# Side-chain replacements in a minibinder for SRP19

How can a small helical protein complement a surface that mixes aromatic rings, charged side chains and exposed backbone? Covering nonpolar atoms is generally favorable, but polar groups that lose their water need new partners. This is the problem posed by a site on the signal recognition particle 19 kDa protein (SRP19) of Methanobrevibacter.

Target sequence: MITVWPQYLDKNLSLNEGRKVSKEIAVEEPKLQDIEKALKRLNLPYSTQKERSYPGKWYEKSGRILVESDKPKLELLKEISLKLQEIKQ

Starting binder: HIITLQELLDLIERVRNDFKENSGMMSRVYDSVKRFFEENPDLSPEERQKIIRSIYDSVKDFYEDEKEFEKEKLLNQ

In silico complex, binder last:
């Protein structure tokens, strides 16, 4: 299982704040629902944990997604982010 | 099990020390958590524990996730 936090794909966060993909492929304010939509289009099984918080914003519950994939984690994140860009234009 | 504020702060400090790329963020988390409880001394024991546990779980999730990225970096060397 590979953990996907919205913060990993967020163009507005620095690498220090948790972004894992380049700003070029990141998206503005990725929502949990958008990530789920991208995963469905990629035909990747997943489960969602809506009540989880990323520590940089411990006071909010952004949620996270657990993805079933054998890909390297960074490769999977790039693939999801690129699909998100297609969905959000 | 009951998690004390000191146990939470100790975990935050450990994560800060283990992951240099995120040390700035973890320092800000440390300070904001400490300040929050200093500014809210009148929380009920139940509310206090709920908040501490939530933060603790968040930092622990982060710690485990960052270990996976570090492992992947080593495999790509």
């Amino acid at each position: 299982m590979i953990t996907v936090w919205p913060q990993y794909l967020d163009k507005n966060l620095s690498l220090n704040e948790g972004r894992k993909v380049s700003k070029e492929i990141a998206v503005e304010e990725p929502k949990l629902q958008d990530i789920e939509k991208a995963l469905k289009r990629l035909n990747l099984p997943y489960s969602t944990q809506k009540e989880r918080s990323y520590p940089g914003k411990w006071y909010e519950k952004s949620g996270r997604i657990l993805v079933e994939s054998d890909k390297p984690k960074l490769e999977l994140l790039k693939e999801i982010s690129l699909k998100l860009q297609e969905i959000k234009q | 099990h009951i998690i004390t504020l000191q146990e939470l702060l100790d975990l935050i400090e450990r994560v800060r020390n283990d992951f240099k790329e995120n040390s700035g963020m973890m320092s800000r988390v440390y300070d904001s958590v400490k300040r929050f409880f200093e500014e809210n001394p009148d929380l009920s024991p139940e509310e206090r524990q709920k908040i501490i546990r939530s933060i603790y779980d968040s930092v622990k999730d982060f710690y485990e996730d960052e270990k996976e990225f570090e492992k992947e970096k080593l495999l790509n060397q």

Every structure and outcome here is computed, and none is measured. Each trial makes one replacement in the binder and compares it with the running best.

## Trial 1: p.Phe69Gln

Problem: What does p.Phe69Gln do in the binder's helix 3?

Solution: Predicted affinity falls. The phenylalanine lies against target Tyr8, Lys20, Lys73, Leu74 and Leu77, whereas glutamine keeps only Lys73. A polar amide probably covers this patch less well than a ring.

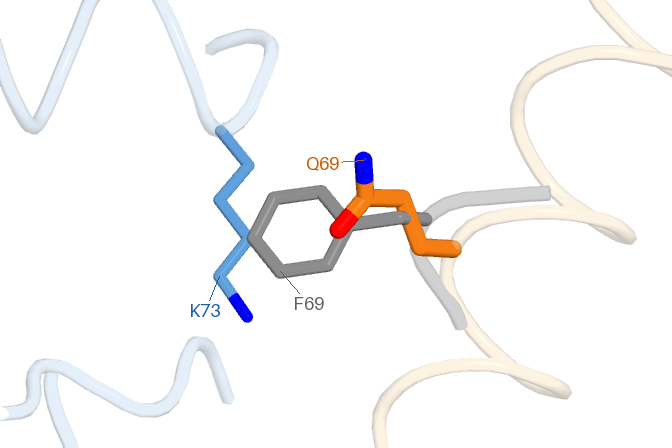
The p.Phe69Gln site near target Lys73, with the old binder overlaid on the new pose, the old side chain gray, the new orange and target residues blue. These views use one predicted model apiece and draw its polar contacts as dashes; the text goes by what most predictions agree on, which may be fewer bonds.

## Trial 2: p.Glu66Gln

Problem: What follows when p.Glu66Gln removes a charge from helix 3?

Solution: The modelled interaction gets stronger, and the replacement is carried forward. A salt bridge to target Lys20 gives way to hydrogen bonds with Tyr8 and Lys20. An amide can both donate and accept, which may suit this pair.

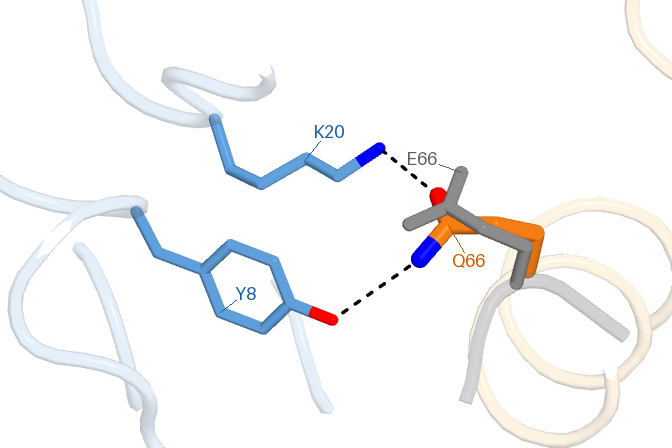
The p.Glu66Gln replacement beside target Tyr8 and Lys20.

## Trial 3: p.Arg28Met

Problem: How does p.Arg28Met fare in helix 2?

Solution: Predicted affinity is essentially unchanged, so arginine stays. In the running best it only grazes target Glu17, and methionine finds no lasting partner, so little seems to be at stake.

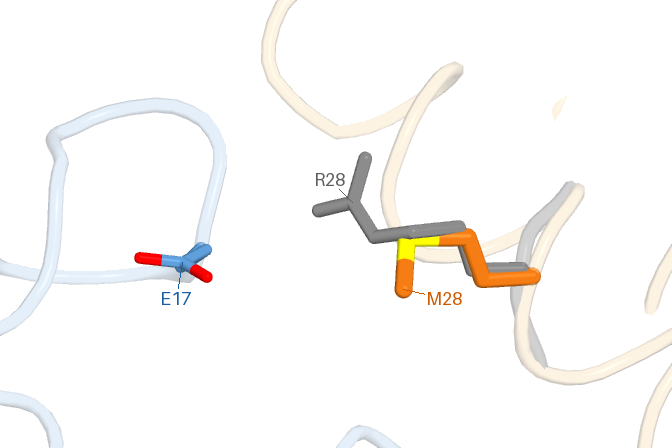
The p.Arg28Met site with target Glu17.

## Trial 4: p.Val29Tyr

Problem: What happens when p.Val29Tyr adds a ring to helix 2?

Solution: The result is a large predicted loss. Valine lightly touches target Pro55, Gly56 and Trp58. The tyrosine variant cannot be placed reliably, so crowding is a plausible but unconfirmed cause.

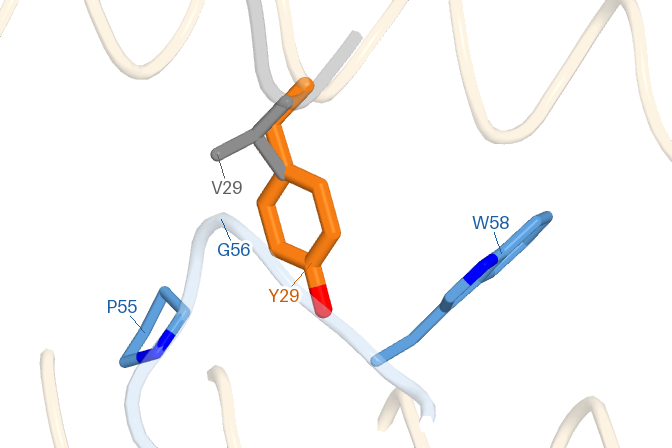
Target Pro55, Gly56 and Trp58 around p.Val29Tyr.

## Trial 5: p.Gln66Trp

Problem: How does p.Gln66Trp in helix 3 affect the complex?

Solution: It is predicted to destabilize the complex greatly. Glutamine's hydrogen bonds to target Tyr8 and Lys20 disappear, and tryptophan merely brushes Lys20. Binder Glu68 also loses its packing against target Lys73. The bulky indole appears ill-suited to this polar role.

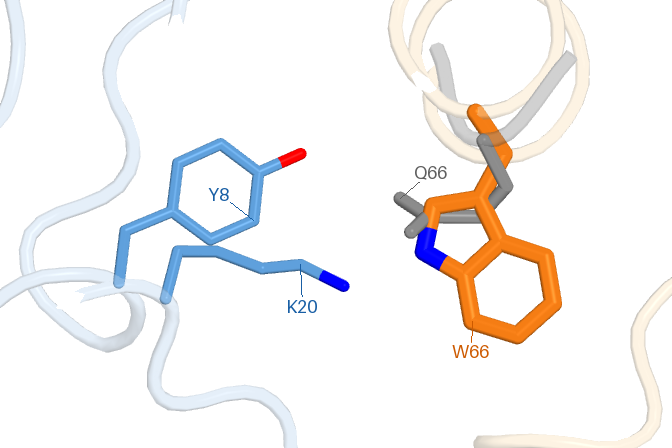
The p.Gln66Trp replacement with target Tyr8 and Lys20.

## Trial 6: p.Asp65Tyr

Problem: What comes of p.Asp65Tyr, also in helix 3?

Solution: Predicted affinity falls steeply. Aspartate rests against target Tyr8, hydrogen-bonds to it and forms a salt bridge with Lys73. The tyrosine variant's placement is uncertain, but losing that compact, charged group likely matters.

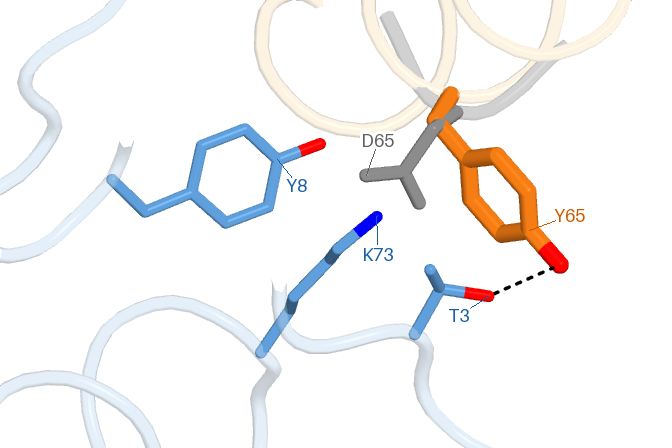
Target Thr3, Tyr8 and Lys73 around p.Asp65Tyr.

## Trial 7: p.Val33Arg

Problem: What if p.Val33Arg puts a positive charge on helix 2?

Solution: The modelled interaction gets much weaker. Valine sits against target Trp58, which arginine scarcely contacts. New packing appears elsewhere, but binder Gln66 loses its hydrogen bonds and binder Met25 leaves target Glu17. A long, charged side chain here may shift the wider interface.

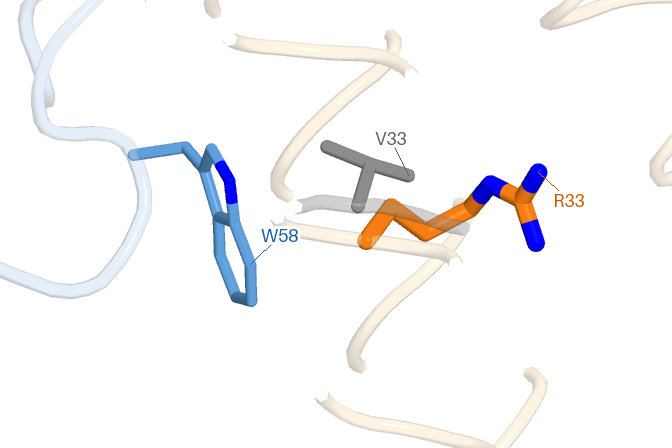
The p.Val33Arg site beside target Trp58.

## Trial 8: p.Glu21Asp

Problem: What is the effect of shortening a loop side chain with p.Glu21Asp?

Solution: It is expected to reduce affinity. Glutamate skims target Leu15 and Asn16, while aspartate hydrogen-bonds through its backbone to Asn16. Binder Met25 and Arg28 also gain bonds to that residue, so the contacts do not explain the loss.

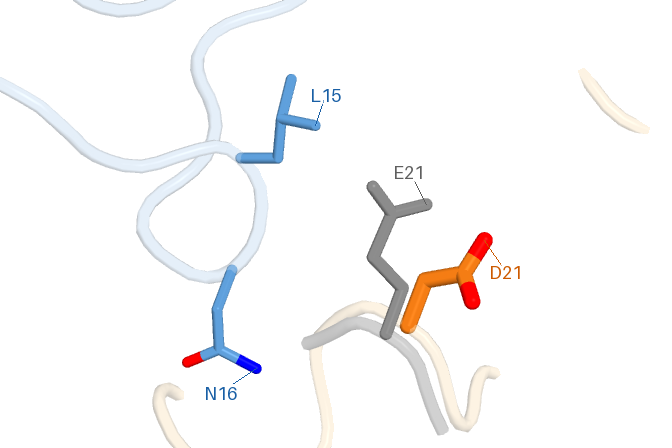
The p.Glu21Asp replacement near target Leu15 and Asn16.

## Trial 9: p.Pro41Ala

Problem: What does p.Pro41Ala do in the loop after helix 2?

Solution: Predicted affinity holds steady, and proline stays. Alanine allows more backbone freedom, but neither residue maintains contact with the target.

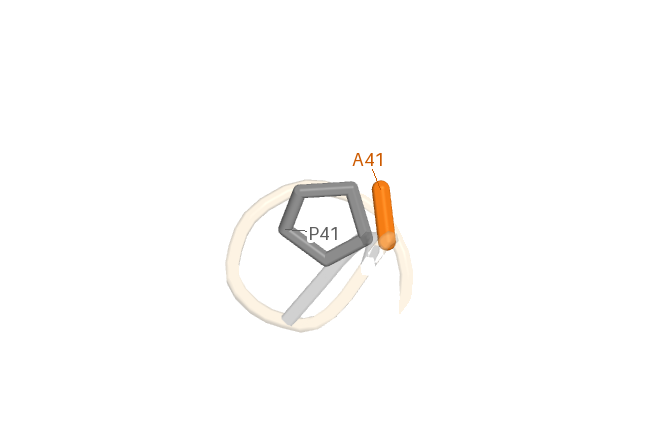
The p.Pro41Ala site, with no target residue near enough to draw.

## Trial 10: p.Glu39Asp

Problem: How does the complex respond to p.Glu39Asp in helix 2?

Solution: The modelled interaction is about as strong as before, so glutamate remains. The charge is conserved, and neither acid has a steady target partner.

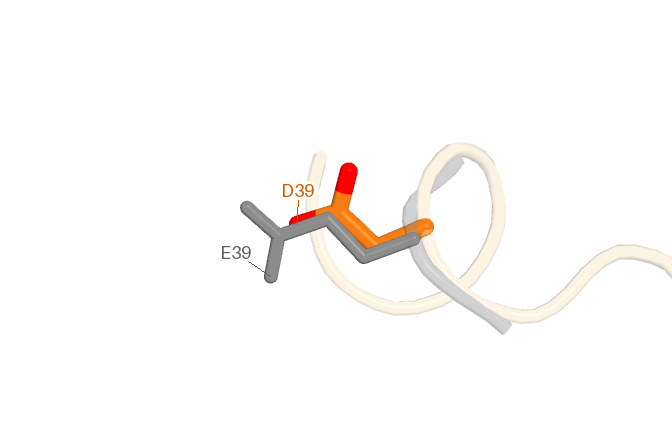
The p.Glu39Asp site, too far from the target for its residues to appear.

## Trial 11: p.Phe69Tyr

Problem: What follows when p.Phe69Tyr adds a hydroxyl in helix 3?

Solution: A large predicted loss follows. In the running best, phenylalanine contacts target Tyr8, Lys20, Lys73 and Leu77, but tyrosine retains only Lys20. Binder Gln66 also loses its bond to target Tyr8. Together with p.Phe69Gln, this suggests that the patch disfavors polar groups.

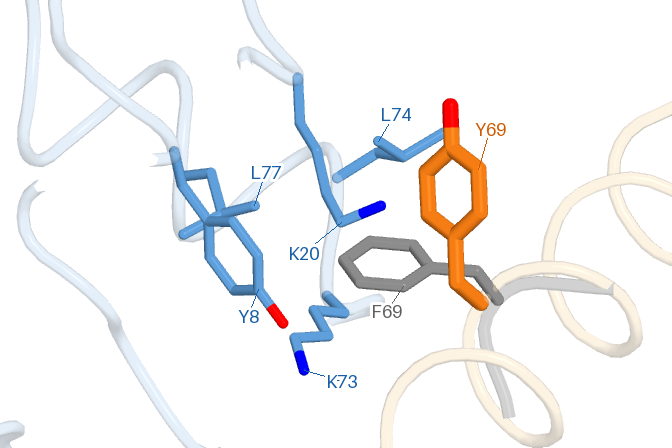
Target Tyr8, Lys20, Lys73, Leu74 and Leu77 around p.Phe69Tyr.

## Trial 12: p.Asn22Ile

Problem: What happens when p.Asn22Ile makes a loop position nonpolar?

Solution: Predicted affinity rises sharply, giving a new running best. Asparagine's hydrogen bond to the backbone of target Asn16 is lost, and isoleucine only brushes Leu15, Asn16 and Gly18. However, binder Glu21, Val29 and Val59 now settle against target Leu15, Gly56 and Pro55, respectively. The benefit may come indirectly, from how the binder sits.

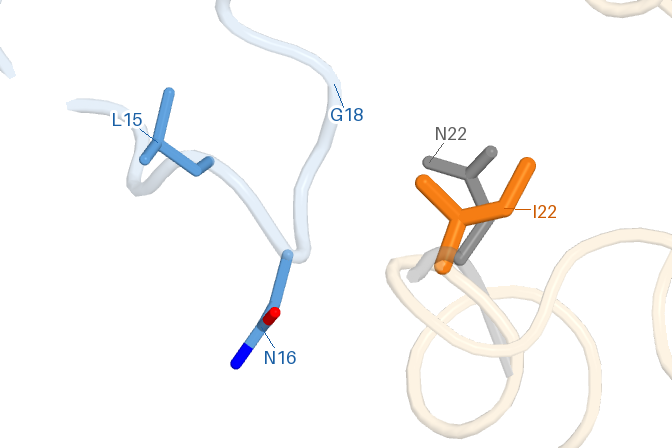
The p.Asn22Ile replacement beside target Leu15, Asn16 and Gly18.

## Trial 13: p.Ser58Asp

Problem: What if p.Ser58Asp puts a negative charge on helix 3?

Solution: It is predicted to stabilize the complex and is carried forward. Aspartate preserves serine's hydrogen bond to the backbone of target Ser53, packs against Arg52 and Ser53, and forms a salt bridge with Arg52. The backbone of binder Asp57 also bonds to that arginine. These additions apparently outweigh a lost salt bridge between binder Glu68 and target Lys73.

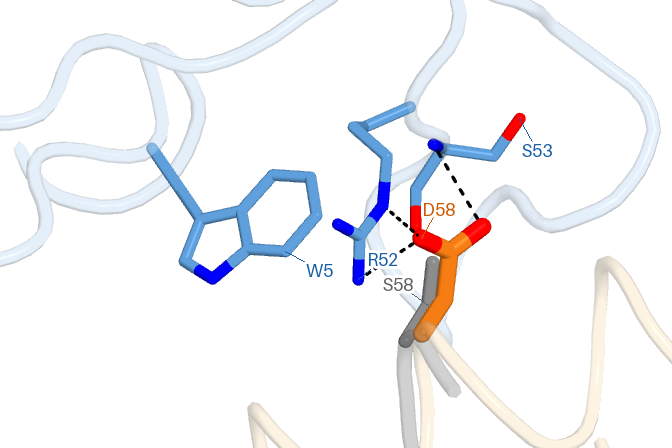
Target Trp5, Arg52 and Ser53 around p.Ser58Asp.

## Trial 14: p.Ile22Met

Problem: How does an unbranched loop side chain, from p.Ile22Met, compare?

Solution: There is no clear predicted change, so isoleucine stays. Methionine keeps the faint contacts with target Asn16 and Gly18, though not Leu15. Branching seems unnecessary here.

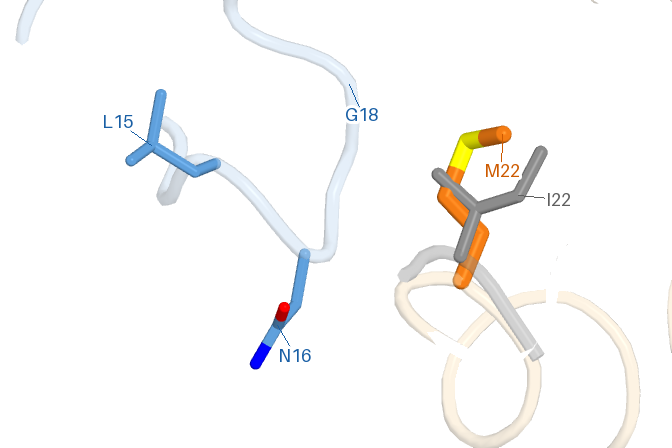
The p.Ile22Met site with target Leu15, Asn16 and Gly18.

## Trial 15: p.Val29Leu

Problem: What does the extra carbon of p.Val29Leu do in helix 2?

Solution: The modelled interaction gets weaker. Valine rests on target Gly56, whereas leucine leans on Pro55 and Trp58. Since tyrosine also brings a predicted loss, a small side chain probably fits best against this target loop.

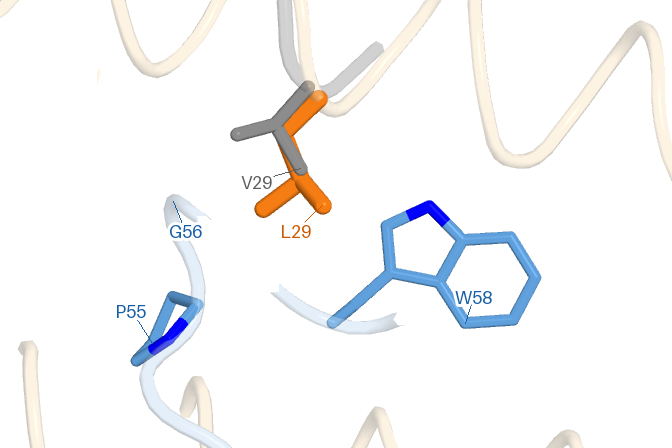
The p.Val29Leu replacement near target Pro55, Gly56 and Trp58.

## Trial 16: p.Met25Gln

Problem: What comes of trading a thioether for an amide with p.Met25Gln in helix 2?

Solution: The trade is expected to reduce affinity. Methionine lies across target Glu17, Tyr54 and Gly56. Glutamine gains a hydrogen bond to the backbone of target Asn16 but loses Tyr54, suggesting that nonpolar contact with the tyrosine is worth more.

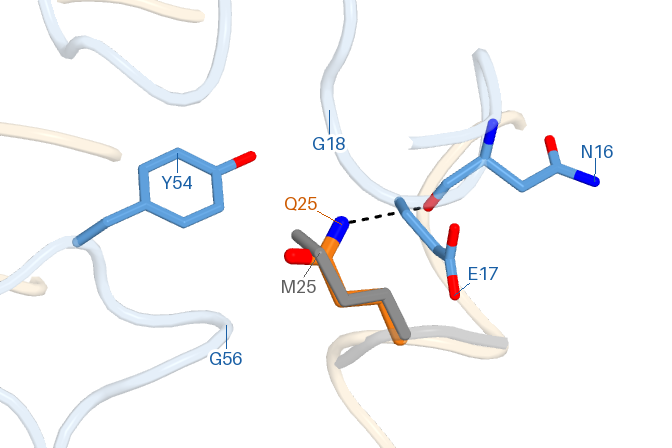
Target Asn16, Glu17, Gly18, Tyr54 and Gly56 around p.Met25Gln.

## Trial 17: p.Ile22Leu

Problem: What happens when p.Ile22Leu moves the branch on this loop side chain?

Solution: Predicted affinity stays about level, and isoleucine is retained. Both isomers lightly touch target Leu15, Asn16 and Gly18. With methionine comparable and asparagine far behind, nonpolar character appears to count for more than exact shape.

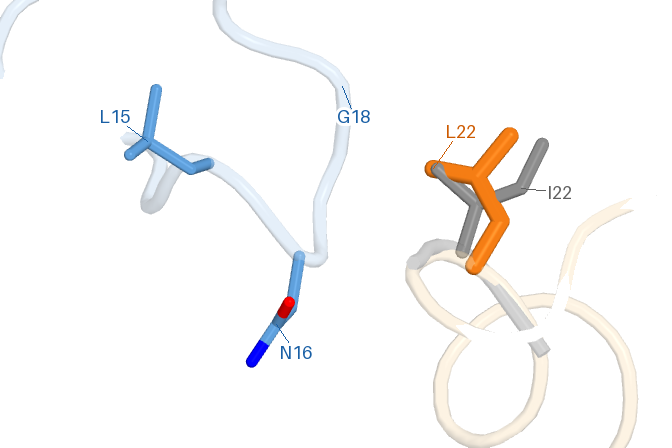
The p.Ile22Leu site beside target Leu15, Asn16 and Gly18.

## Trial 18: p.Asp58Gly

Problem: How does p.Asp58Gly fare in helix 3?

Solution: It brings a predicted loss. Glycine only grazes target Trp5, Ser53 and Pro55, giving up aspartate's salt bridge to Arg52 and hydrogen bond to Ser53. Binder Asp57 also releases target Arg52. As with serine, the missing charge probably matters, and glycine may also loosen the helix.

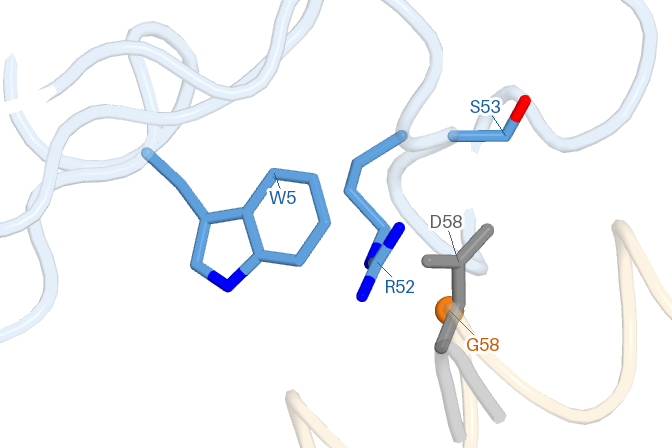
The p.Asp58Gly replacement with target Trp5, Arg52 and Ser53.

## Trial 19: p.Phe36Met

Problem: What follows when p.Phe36Met removes a ring from helix 2?

Solution: Modelled binding is much the same, so phenylalanine stays. Both side chains lie against target Trp58, suggesting that this contact does not require an aromatic partner.

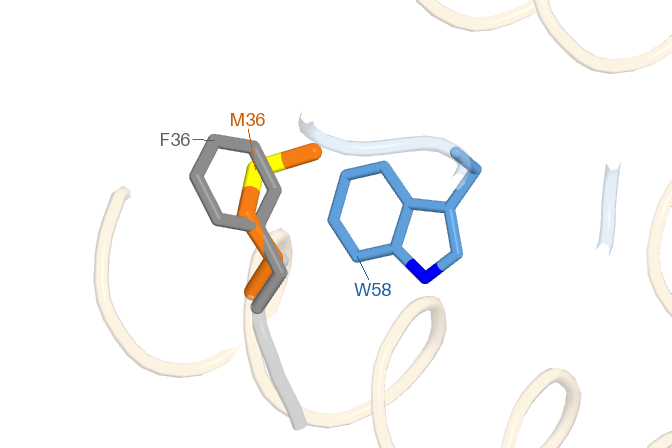
The p.Phe36Met site next to target Trp58.

## The overall best design

The overall best carries p.Glu66Gln, p.Asn22Ile and p.Ser58Asp, a large predicted gain over the start.

Final binder: HIITLQELLDLIERVRNDFKEISGMMSRVYDSVKRFFEENPDLSPEERQKIIRSIYDDVKDFYEDQKEFEKEKLLNQ

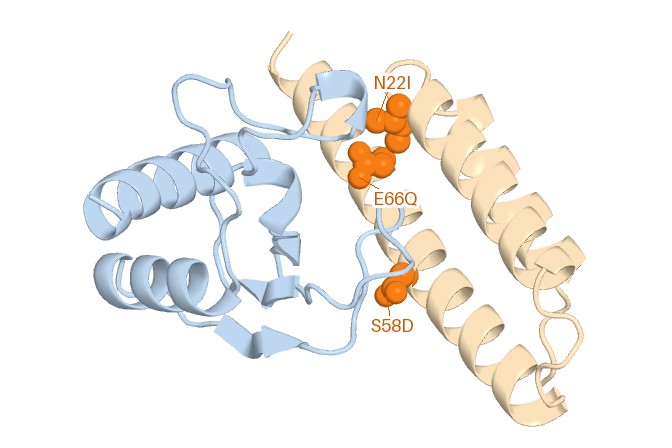
The whole final complex, with the target pale blue, the binder pale orange and side chains that differ from the start as orange spheres.

## What does this target want from a binder?

Along the target loop from Tyr54 to Trp58, the predictions favor nonpolar side chains of suitable size. Binder helix 2 supplies Met25, a small Val29, Val33 and either phenylalanine or methionine at position 36. In the preceding binder loop, position 22 does comparably well with isoleucine, leucine or methionine.

On helix 3, the predictions favor Phe69 against the patch around target Tyr8 and Leu77, supported by matched polar groups. Binder Asp58 pairs with target Arg52, binder Asp65 with target Tyr8 and Lys73, and the neutral binder Gln66 with target Tyr8 and Lys20. Binder Ser32, Ile55, Asp61, Phe62 and Glu72 are also part of the modelled interface, though no trial tests them.

The predictions argue against extra bulk at binder position 29, arginine at 33, large rings at 65 or 66, polar groups at 25 or 69, glycine at 58 and aspartate at 21. They favor keeping the nonpolar packing intact, even over a replacement that offers a new hydrogen bond.